The target is a bacterial molybdenum-pterin-binding protein.

Target sequence: MIEAKISFINSHEGINLIEFTNEIQKFYMLSLELDENIKIHQKVNLSFKSTECLIHKERLNTSFINEFYVKIEAIFQGKIITIVRVKNEFCIFEAQISTKAFNNLNLTTNECIYVYINPSSLFIKEYLC

Starting binder sequence: NRRQQMERNFRQFRQQLQQQLRQVRERVERGAPKEQVFRRFLRFAEREHRRLRDDRRVFAYLQMAKQEIVNLYGDEAQRVLGQRFAQMARQ

Backbone model:
């Protein structure tokens, strides 16, 4: 989903904050586990669930410190659930939100928006060579 | 004394929690039924939550572990763990 490499690991009392970079920005993941493959320079694919996306039109100073500036590529509106597909130069993903929230936000196709992901929601989907 | 005992119990809990997380991954990788693996973790979590109720850090760590399992294994893990962890949070 998002290719990145581990650039820093901060640990205290068995809690780890792992920093990744992809040459454009940094990403942060909370983890209790350090897999033997978790080390500086390790390449990974990062992922998160579509239901964990916080969407806003303006930049936020928020505890969800994984920020994605993305363009809305497609909107699949249902009665209760709306799926928003977004992309930028390094990622493409879907955000699943309530149709009530979609209407309140006034989202339109081709609009650029911010998506925020909690460090506790980000995970390593696979380790890369 | 009481503070020293609390810290020893917390360190032992952290070690046990790490073992539990490794076992979840290993059992799933070996093909054990996922629901059974998650319910075994749940039993450990409920026991430790009750036993160490006075240490607020214990449930915070259990919540992080649950989230890691849900991240890795998706809806099946959420179905087994989600409501039970919500119930523990209200206690």
């Amino acid at each position: 989903m998002i290719e990145a490499k581990i650039s820093f690991i901060n640990s205290h009392e068995g809690i780890n904050l792992i920093e990744f970079t992809n040459e454009i920005q940094k990403f942060y993941m909370l983890s209790l586990e350090l897999d033997e493959n978790i080390k500086i320079h390790q390449k990974v694919n990062l992922s998160f669930k579509s239901t964990e996306c916080l969407i806003h039109k303006e930049r936020l100073n928020t505890s969800f410190i994984n920020e994605f500036y993305v363009k809305i590529e497609a909107i699949f509106q249902g009665k209760i659930i709306t799926i928003v597909r977004v992309k930028n130069e390094f990622c493409i993903f879907e955000a699943q939100i309530s149709t009530k929230a979609f209407n309140n936000l006034n989202l339109t196709t081709n609009e650029c928006i911010y998506v925020y992901i909690n460090p506790s929601s980000l995970f390593i989907k696979e380790y890369l060579c | 004394n009481r503070r020293q005992q609390m810290e020893r119990n917390f360190r032992q809990f952290r070690q046990q929690l790490q073992q539990q997380l490794r076992q979840v991954r290993e059992r799933v990788e070996r093909g054990a039924p996922k629901e059974q693996v998650f319910r075994r973790f749940l039993r450990f979590a409920e026991r430790e939550h009750r036993r160490l109720r006075d240490d607020r850090r214990v449930f915070a760590y259990l919540q992080m572990a649950k989230q890691e399992i849900v991240n890795l294994y998706g809806d099946e893990a959420q179905r087994v763990l989600g409501q039970r962890f919500a119930q523990m949070a209200r206690q």

Every structure described here, and every gain, loss or neutral effect, is a computed estimate rather than a measurement.

The first candidate carries R14E, in helix 1 of the binder, and ranks far worse than the starting design. The arginine lies against target E13 and hydrogen-bonds to its backbone, whereas the glutamate version cannot be placed on the target with confidence. Glutamate has no side-chain donor for that bond, which probably matters, and its charge may also repel E13. The starting sequence remains the working design.

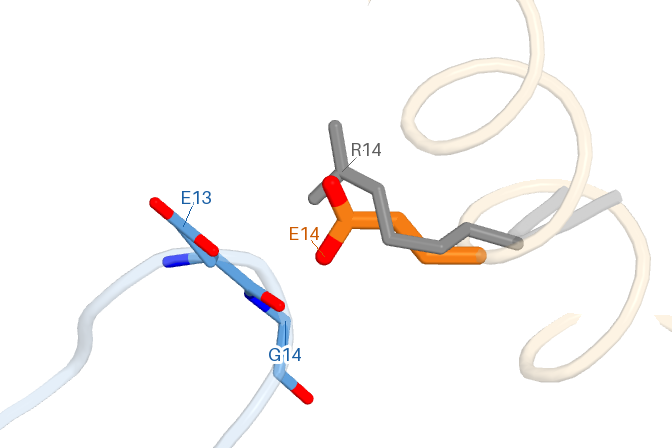
R14E beside target E13 and G14, with the old side chain in gray, the new one in orange and target residues in blue. Throughout, dashed lines are the polar contacts of just the one model drawn; only those that persist from model to model count as bonds in the text.

With L17M, also in helix 1, computed binding goes down. The leucine only grazes target L32, while the longer methionine rests against it. This added contact does not explain the decline, and the leucine stays.

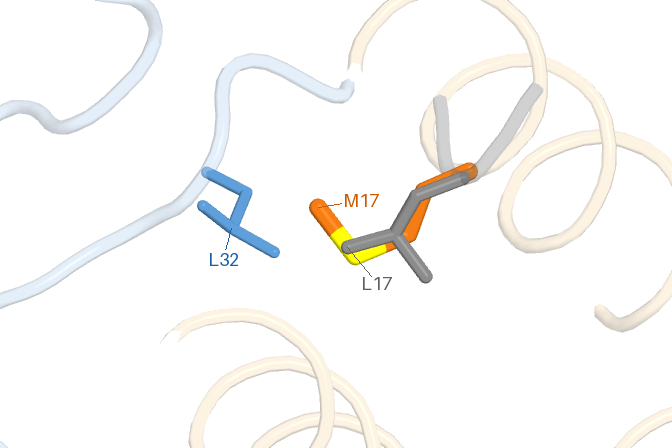
L17M next to target L32.

R14M is predicted to be harmful. Methionine lies against target G14, and the contact and backbone hydrogen bond with E13 are gone. Binder Y61 also loses its own bond to the E13 backbone and its contact with target L32. Methionine is long but nonpolar, so arginine's polar tip seems to help hold this whole patch in place. R14 is retained.

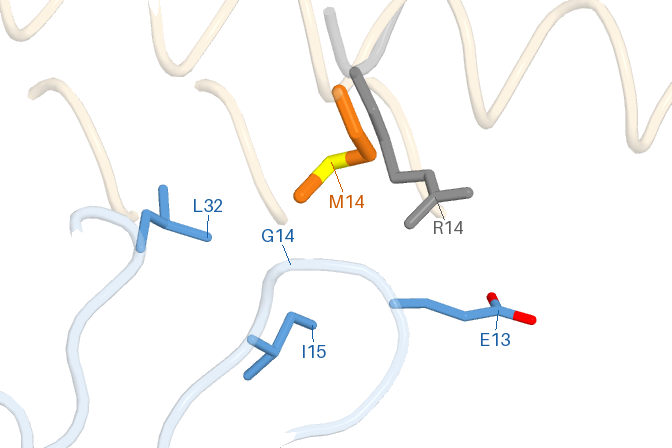
R14M with target E13, G14, I15 and L32.

The next candidate, E68P in helix 3, ranks much worse. The glutamate sits against target S31 and L32 and hydrogen-bonds to the L32 backbone, though it also brings a negative charge near target E33. With proline, no reliable binding arrangement emerges. Proline lacks the backbone NH that a helix needs, so it may distort helix 3 just where it meets the target. The mutation is dropped.

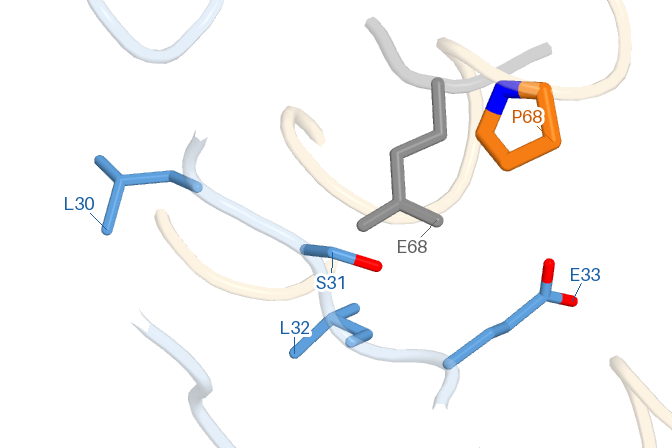
E68P with target L30, S31, L32 and E33.

When N71L is made in the same helix, the modelled interaction gets weaker. The asparagine hydrogen-bonds to the backbone of target S120 and touches target F123; with leucine, the binder's position becomes uncertain. The side chains are similar in size, which suggests that the missing amide is the problem. The asparagine stays.

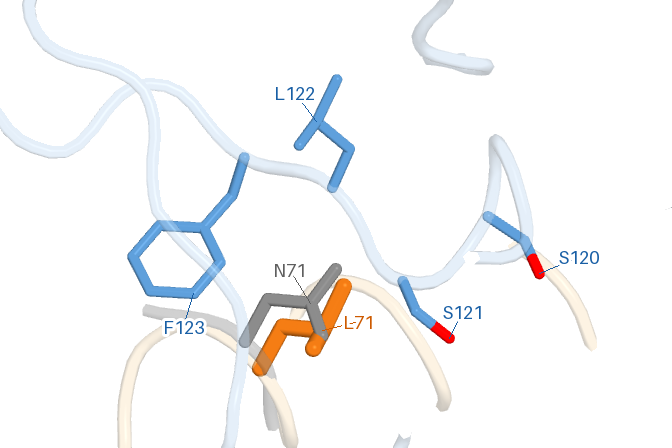
N71L with target S120, S121, L122 and F123.

R25K, in helix 1, leaves computed binding about level. Arginine leans on target E33 and forms salt bridges with it and with target D35, while lysine keeps only the bridge to E33. A positive charge near this acidic loop may be enough, whatever its exact shape. With nothing gained, the working design keeps R25.

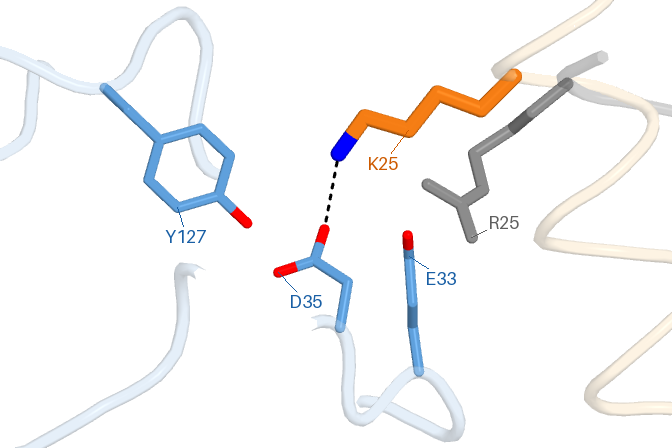
R25K with target E33, D35 and Y127.

L72R, in helix 3, is predicted to be helpful. The leucine makes only glancing contact with target I124, and the arginine makes equally faint contact with target E33, so the contacts say little about the gain. One possibility is that another positive charge suits the acidic surface nearby. L72R enters the working design.

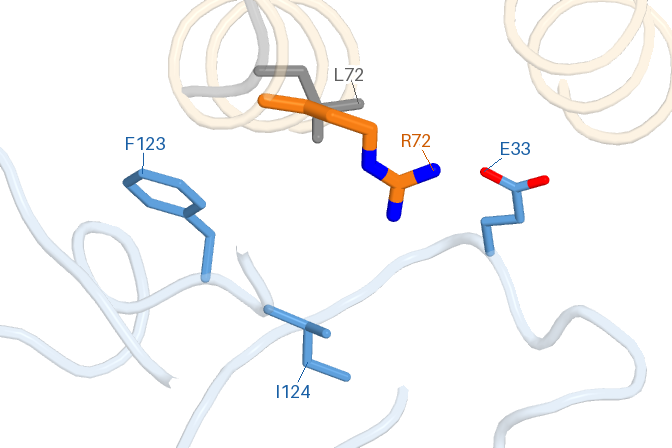
L72R with target E33, F123 and I124.

On this background, E68L makes the modelled interaction much stronger. The glutamate had been touching target S31 and L32 and hydrogen-bonding to the backbone of L32 and E33, with its charge close to that of E33. Leucine gives up those bonds and nestles against target L32 and S120.

Other binder residues adjust too. N71 leaves target F123 and gains hydrogen bonds to the side chains of target S120 and S121, while Q18 trades its bond to the L32 backbone for contact with E33. Relief of charge repulsion, a well-fitting hydrophobic group and better seating of N71 probably outweigh the lost bonds. The working design becomes E68L/L72R.

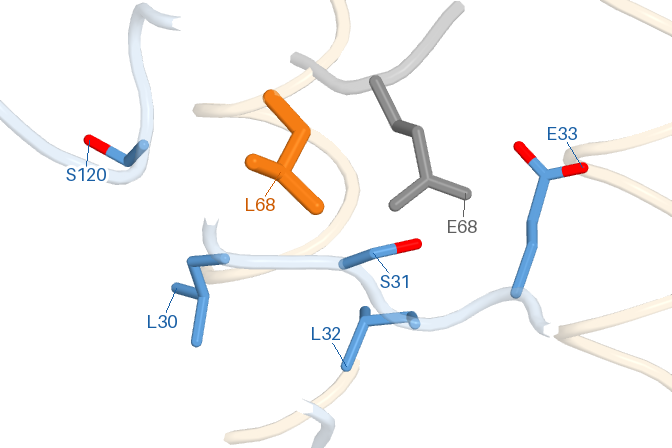
E68L with target L30, S31, L32, E33 and S120.

Q36R, in helix 2, is predicted to be harmless. Neither glutamine nor arginine makes lasting contact with the target, so the added charge appears to have no partner there. The mutation is not carried forward.

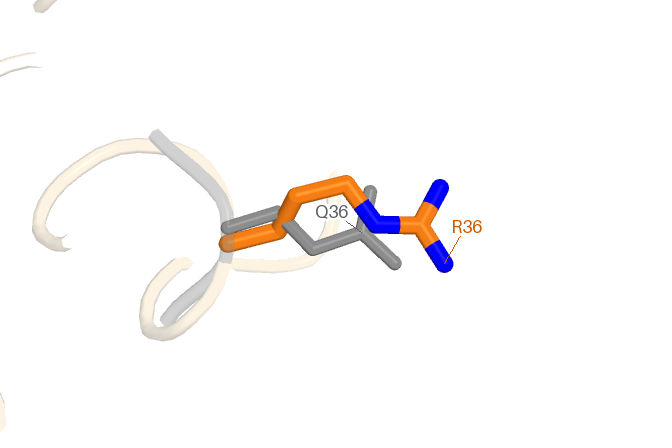
Q36R, with no target residue near enough to be drawn.

With R14K, computed binding goes down sharply. The arginine's contact and backbone hydrogen bond with target E13 give way to a complex that cannot be modelled reliably. Lysine preserves the charge, so charge alone is evidently insufficient. Taken with the glutamate and methionine results, this points to a need for the reach and hydrogen-bonding geometry of arginine's flat guanidinium group, and R14 stays.

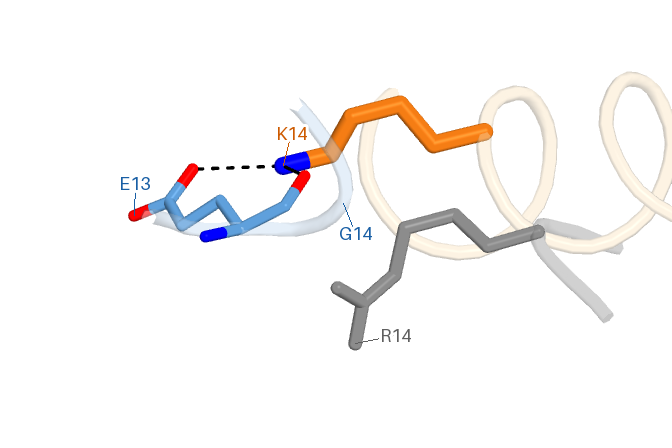
R14K beside target E13 and G14.

The candidate with N71D ranks far worse. Aspartate still touches target S120 and S121 and hydrogen-bonds to their side chains, but the bond to the S120 backbone disappears. It also places a negative charge near target E52. The shape is almost unchanged, so the likely costs are the loss of the amide's donor group and the new repulsion. N71 is kept.

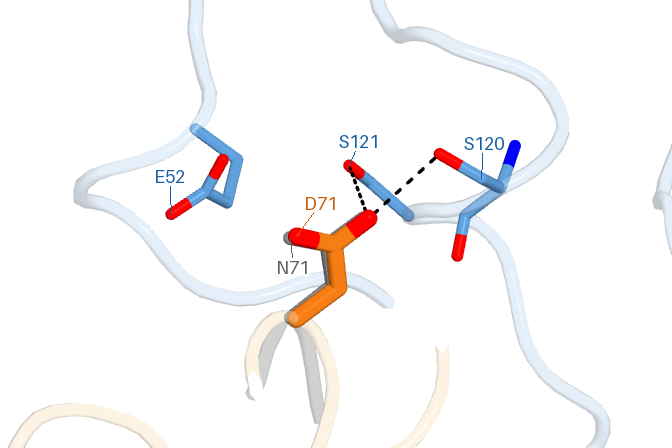
N71D with target E52, S120 and S121.

L68M makes the modelled interaction much weaker. Where leucine contacts target L32 and S120, methionine lies along target S31, L32 and E33, much as the original glutamate did. Binder N71 returns to target F123 and loses its bonds to the S120 and S121 side chains. Binder Y61 regains contact with L32, and binder Q18 loses contact with E33.

Methionine is uncharged too, so removing the glutamate's charge seems not to be the whole benefit of E68L. Leucine's compact, branched shape may be what lets N71 settle against the serines. The working design keeps L68.

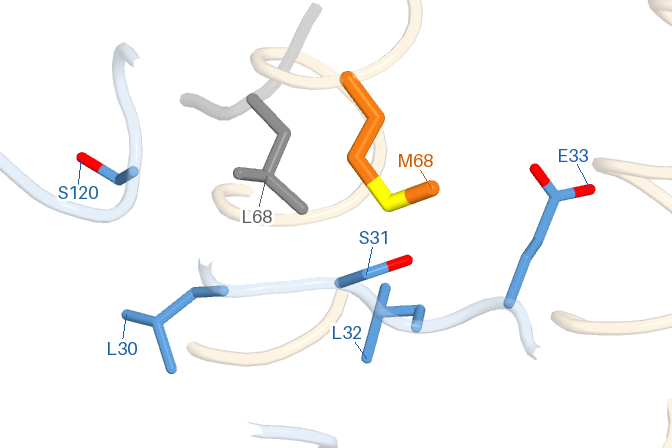
L68M with target L30, S31, L32, E33 and S120.

For F59L, computed binding is essentially unchanged. Although this position is in helix 3, neither side chain engages the target consistently, which probably explains why the smaller one is tolerated. The phenylalanine remains.

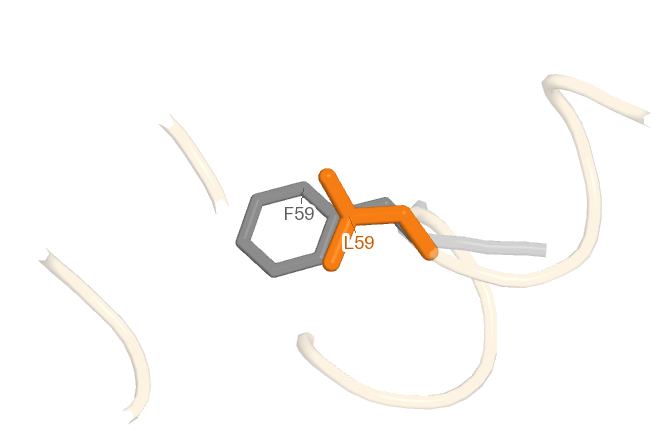
F59L, which has no target residue close enough to show.

Y61T, further along helix 3, is predicted to be very harmful. Tyrosine rests on target I15 and hydrogen-bonds to the backbone of target E13, whereas threonine merely brushes target L32. A new contact between binder M64 and target L30 does not make up the difference. Threonine has a hydroxyl too, but it is presumably too short to reach E13 or cover I15. The mutation is discarded.

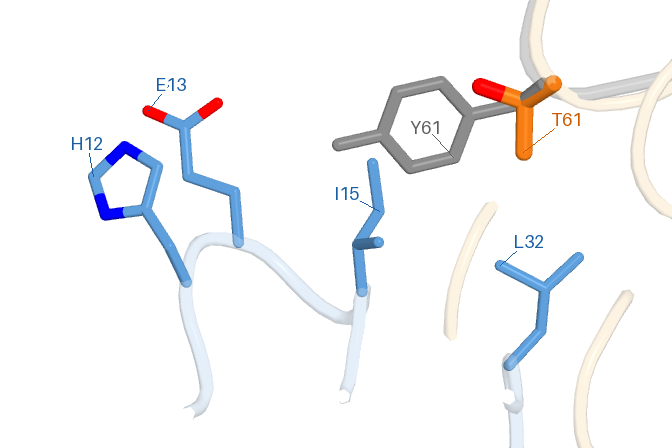
Y61T with target H12, E13, I15 and L32.

With N71Y, the candidate ranks much worse. Asparagine fits closely against target S120 and S121 and hydrogen-bonds to them, but the tyrosine version finds no dependable placement. The ring is probably too bulky for this site and would hold its hydroxyl far beyond the amide's position. The working design is unchanged.

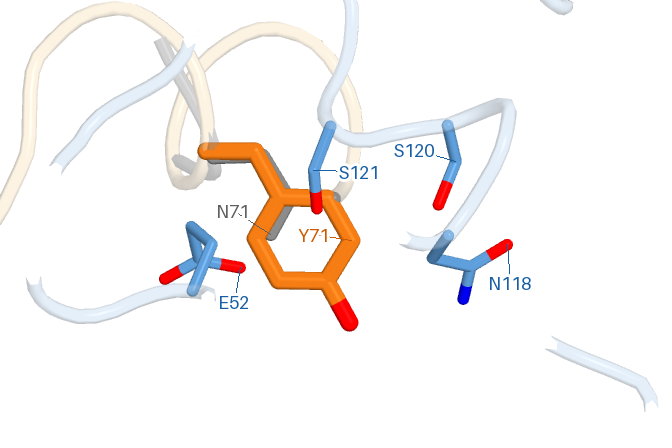
N71Y laid onto the earlier design's pose, with target E52, N118, S120 and S121.

When Q18A is made in helix 1, computed binding goes up. The glutamine, which has lacked its bond to the target L32 backbone since E68L, simply touches target E33, and alanine does the same. Binder R22 now reaches E33 as well, and binder L68 gains contact with target L30. The small, helix-favoring side chain may let its neighbors settle closer to the target. The working design becomes Q18A/E68L/L72R.

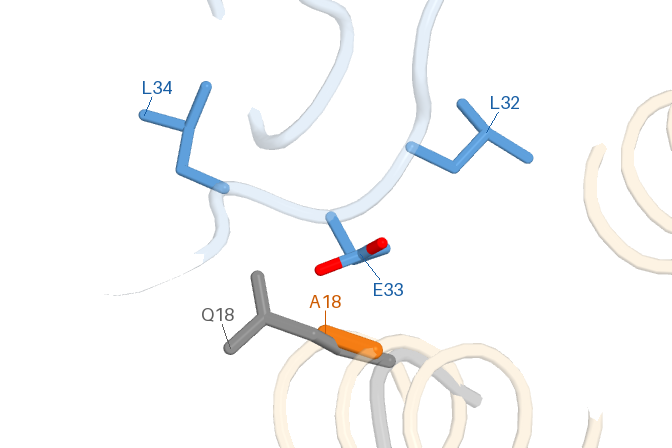
Q18A with target L32, E33 and L34.

Y61F ranks worse than this working design. Phenylalanine keeps the ring against target I15 but cannot hydrogen-bond to the backbone of target E13, and binder L68 loses its contact with target L30. Since only the hydroxyl is removed, that group appears to contribute in its own right. The larger drop with threonine, though on an earlier background, suggests that the ring contributes too. Y61 is retained.

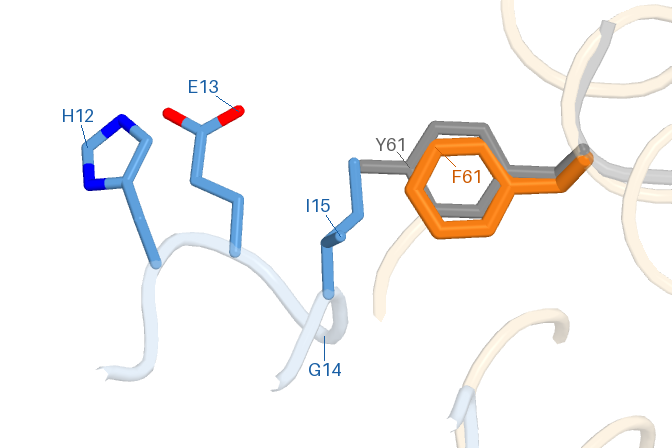
Y61F with target H12, E13, G14 and I15.

N71K is predicted to be strongly harmful. The asparagine's hydrogen bonds to target S120 and S121 give way to an uncertain binding arrangement. A positive charge might seem suited to nearby target E52, but lysine is probably too long and flexible to replace a short amide that both donates and accepts hydrogen bonds. The asparagine stays.

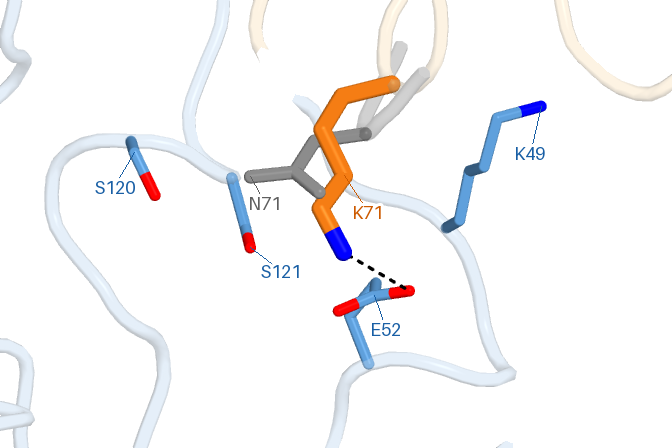
N71K with target K49, E52, S120 and S121.

The best design overall is Q18A/E68L/L72R, which ranks far better than the start and has a confidently predicted interface.

Final binder sequence: NRRQQMERNFRQFRQQLAQQLRQVRERVERGAPKEQVFRRFLRFAEREHRRLRDDRRVFAYLQMAKQLIVNRYGDEAQRVLGQRFAQMARQ

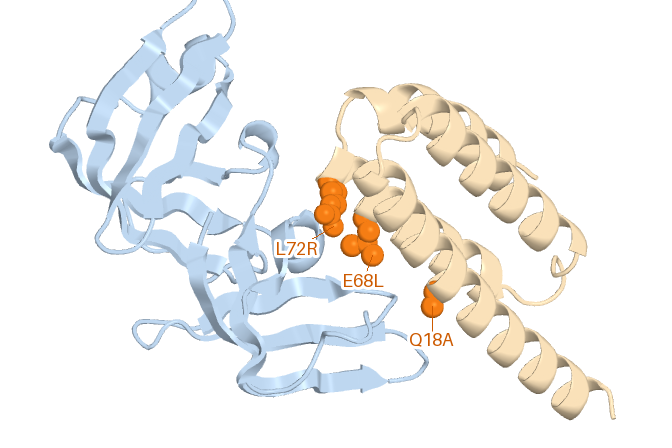
The final complex, with the target in pale blue, the binder in pale orange and the side chains that differ from the start as orange spheres.

The predictions favor a binder that meets this target with helices 1 and 3, combining precise polar contacts with a fitted hydrophobic patch. They favor arginine at binder position 14 and tyrosine at 61, both bonded to the backbone of target E13, with the tyrosine ring and binder M64 covering target I15. Position 68 does best with leucine, against target L30, L32 and S120, and position 71 with asparagine, bonded to target S120 and S121.

Along the target's acidic loop, the models favor a small alanine at binder position 18 and accept either arginine or lysine at 25, while binder L21 and R22 add contact with target E33. Arginine is preferred to leucine at binder position 72, where in the final model it lies against target F123 and hydrogen-bonds to the backbone of target I124. The mutations tried at binder positions 36 and 59 make little difference.

The predictions argue against negative charges near target E13, E33 or E52, against proline at binder position 68, and against methionine at 17. They also discourage seemingly conservative swaps at the key binder positions: R14K, Y61F, L68M and N71D each preserve much of the original chemistry, yet each lowers computed binding.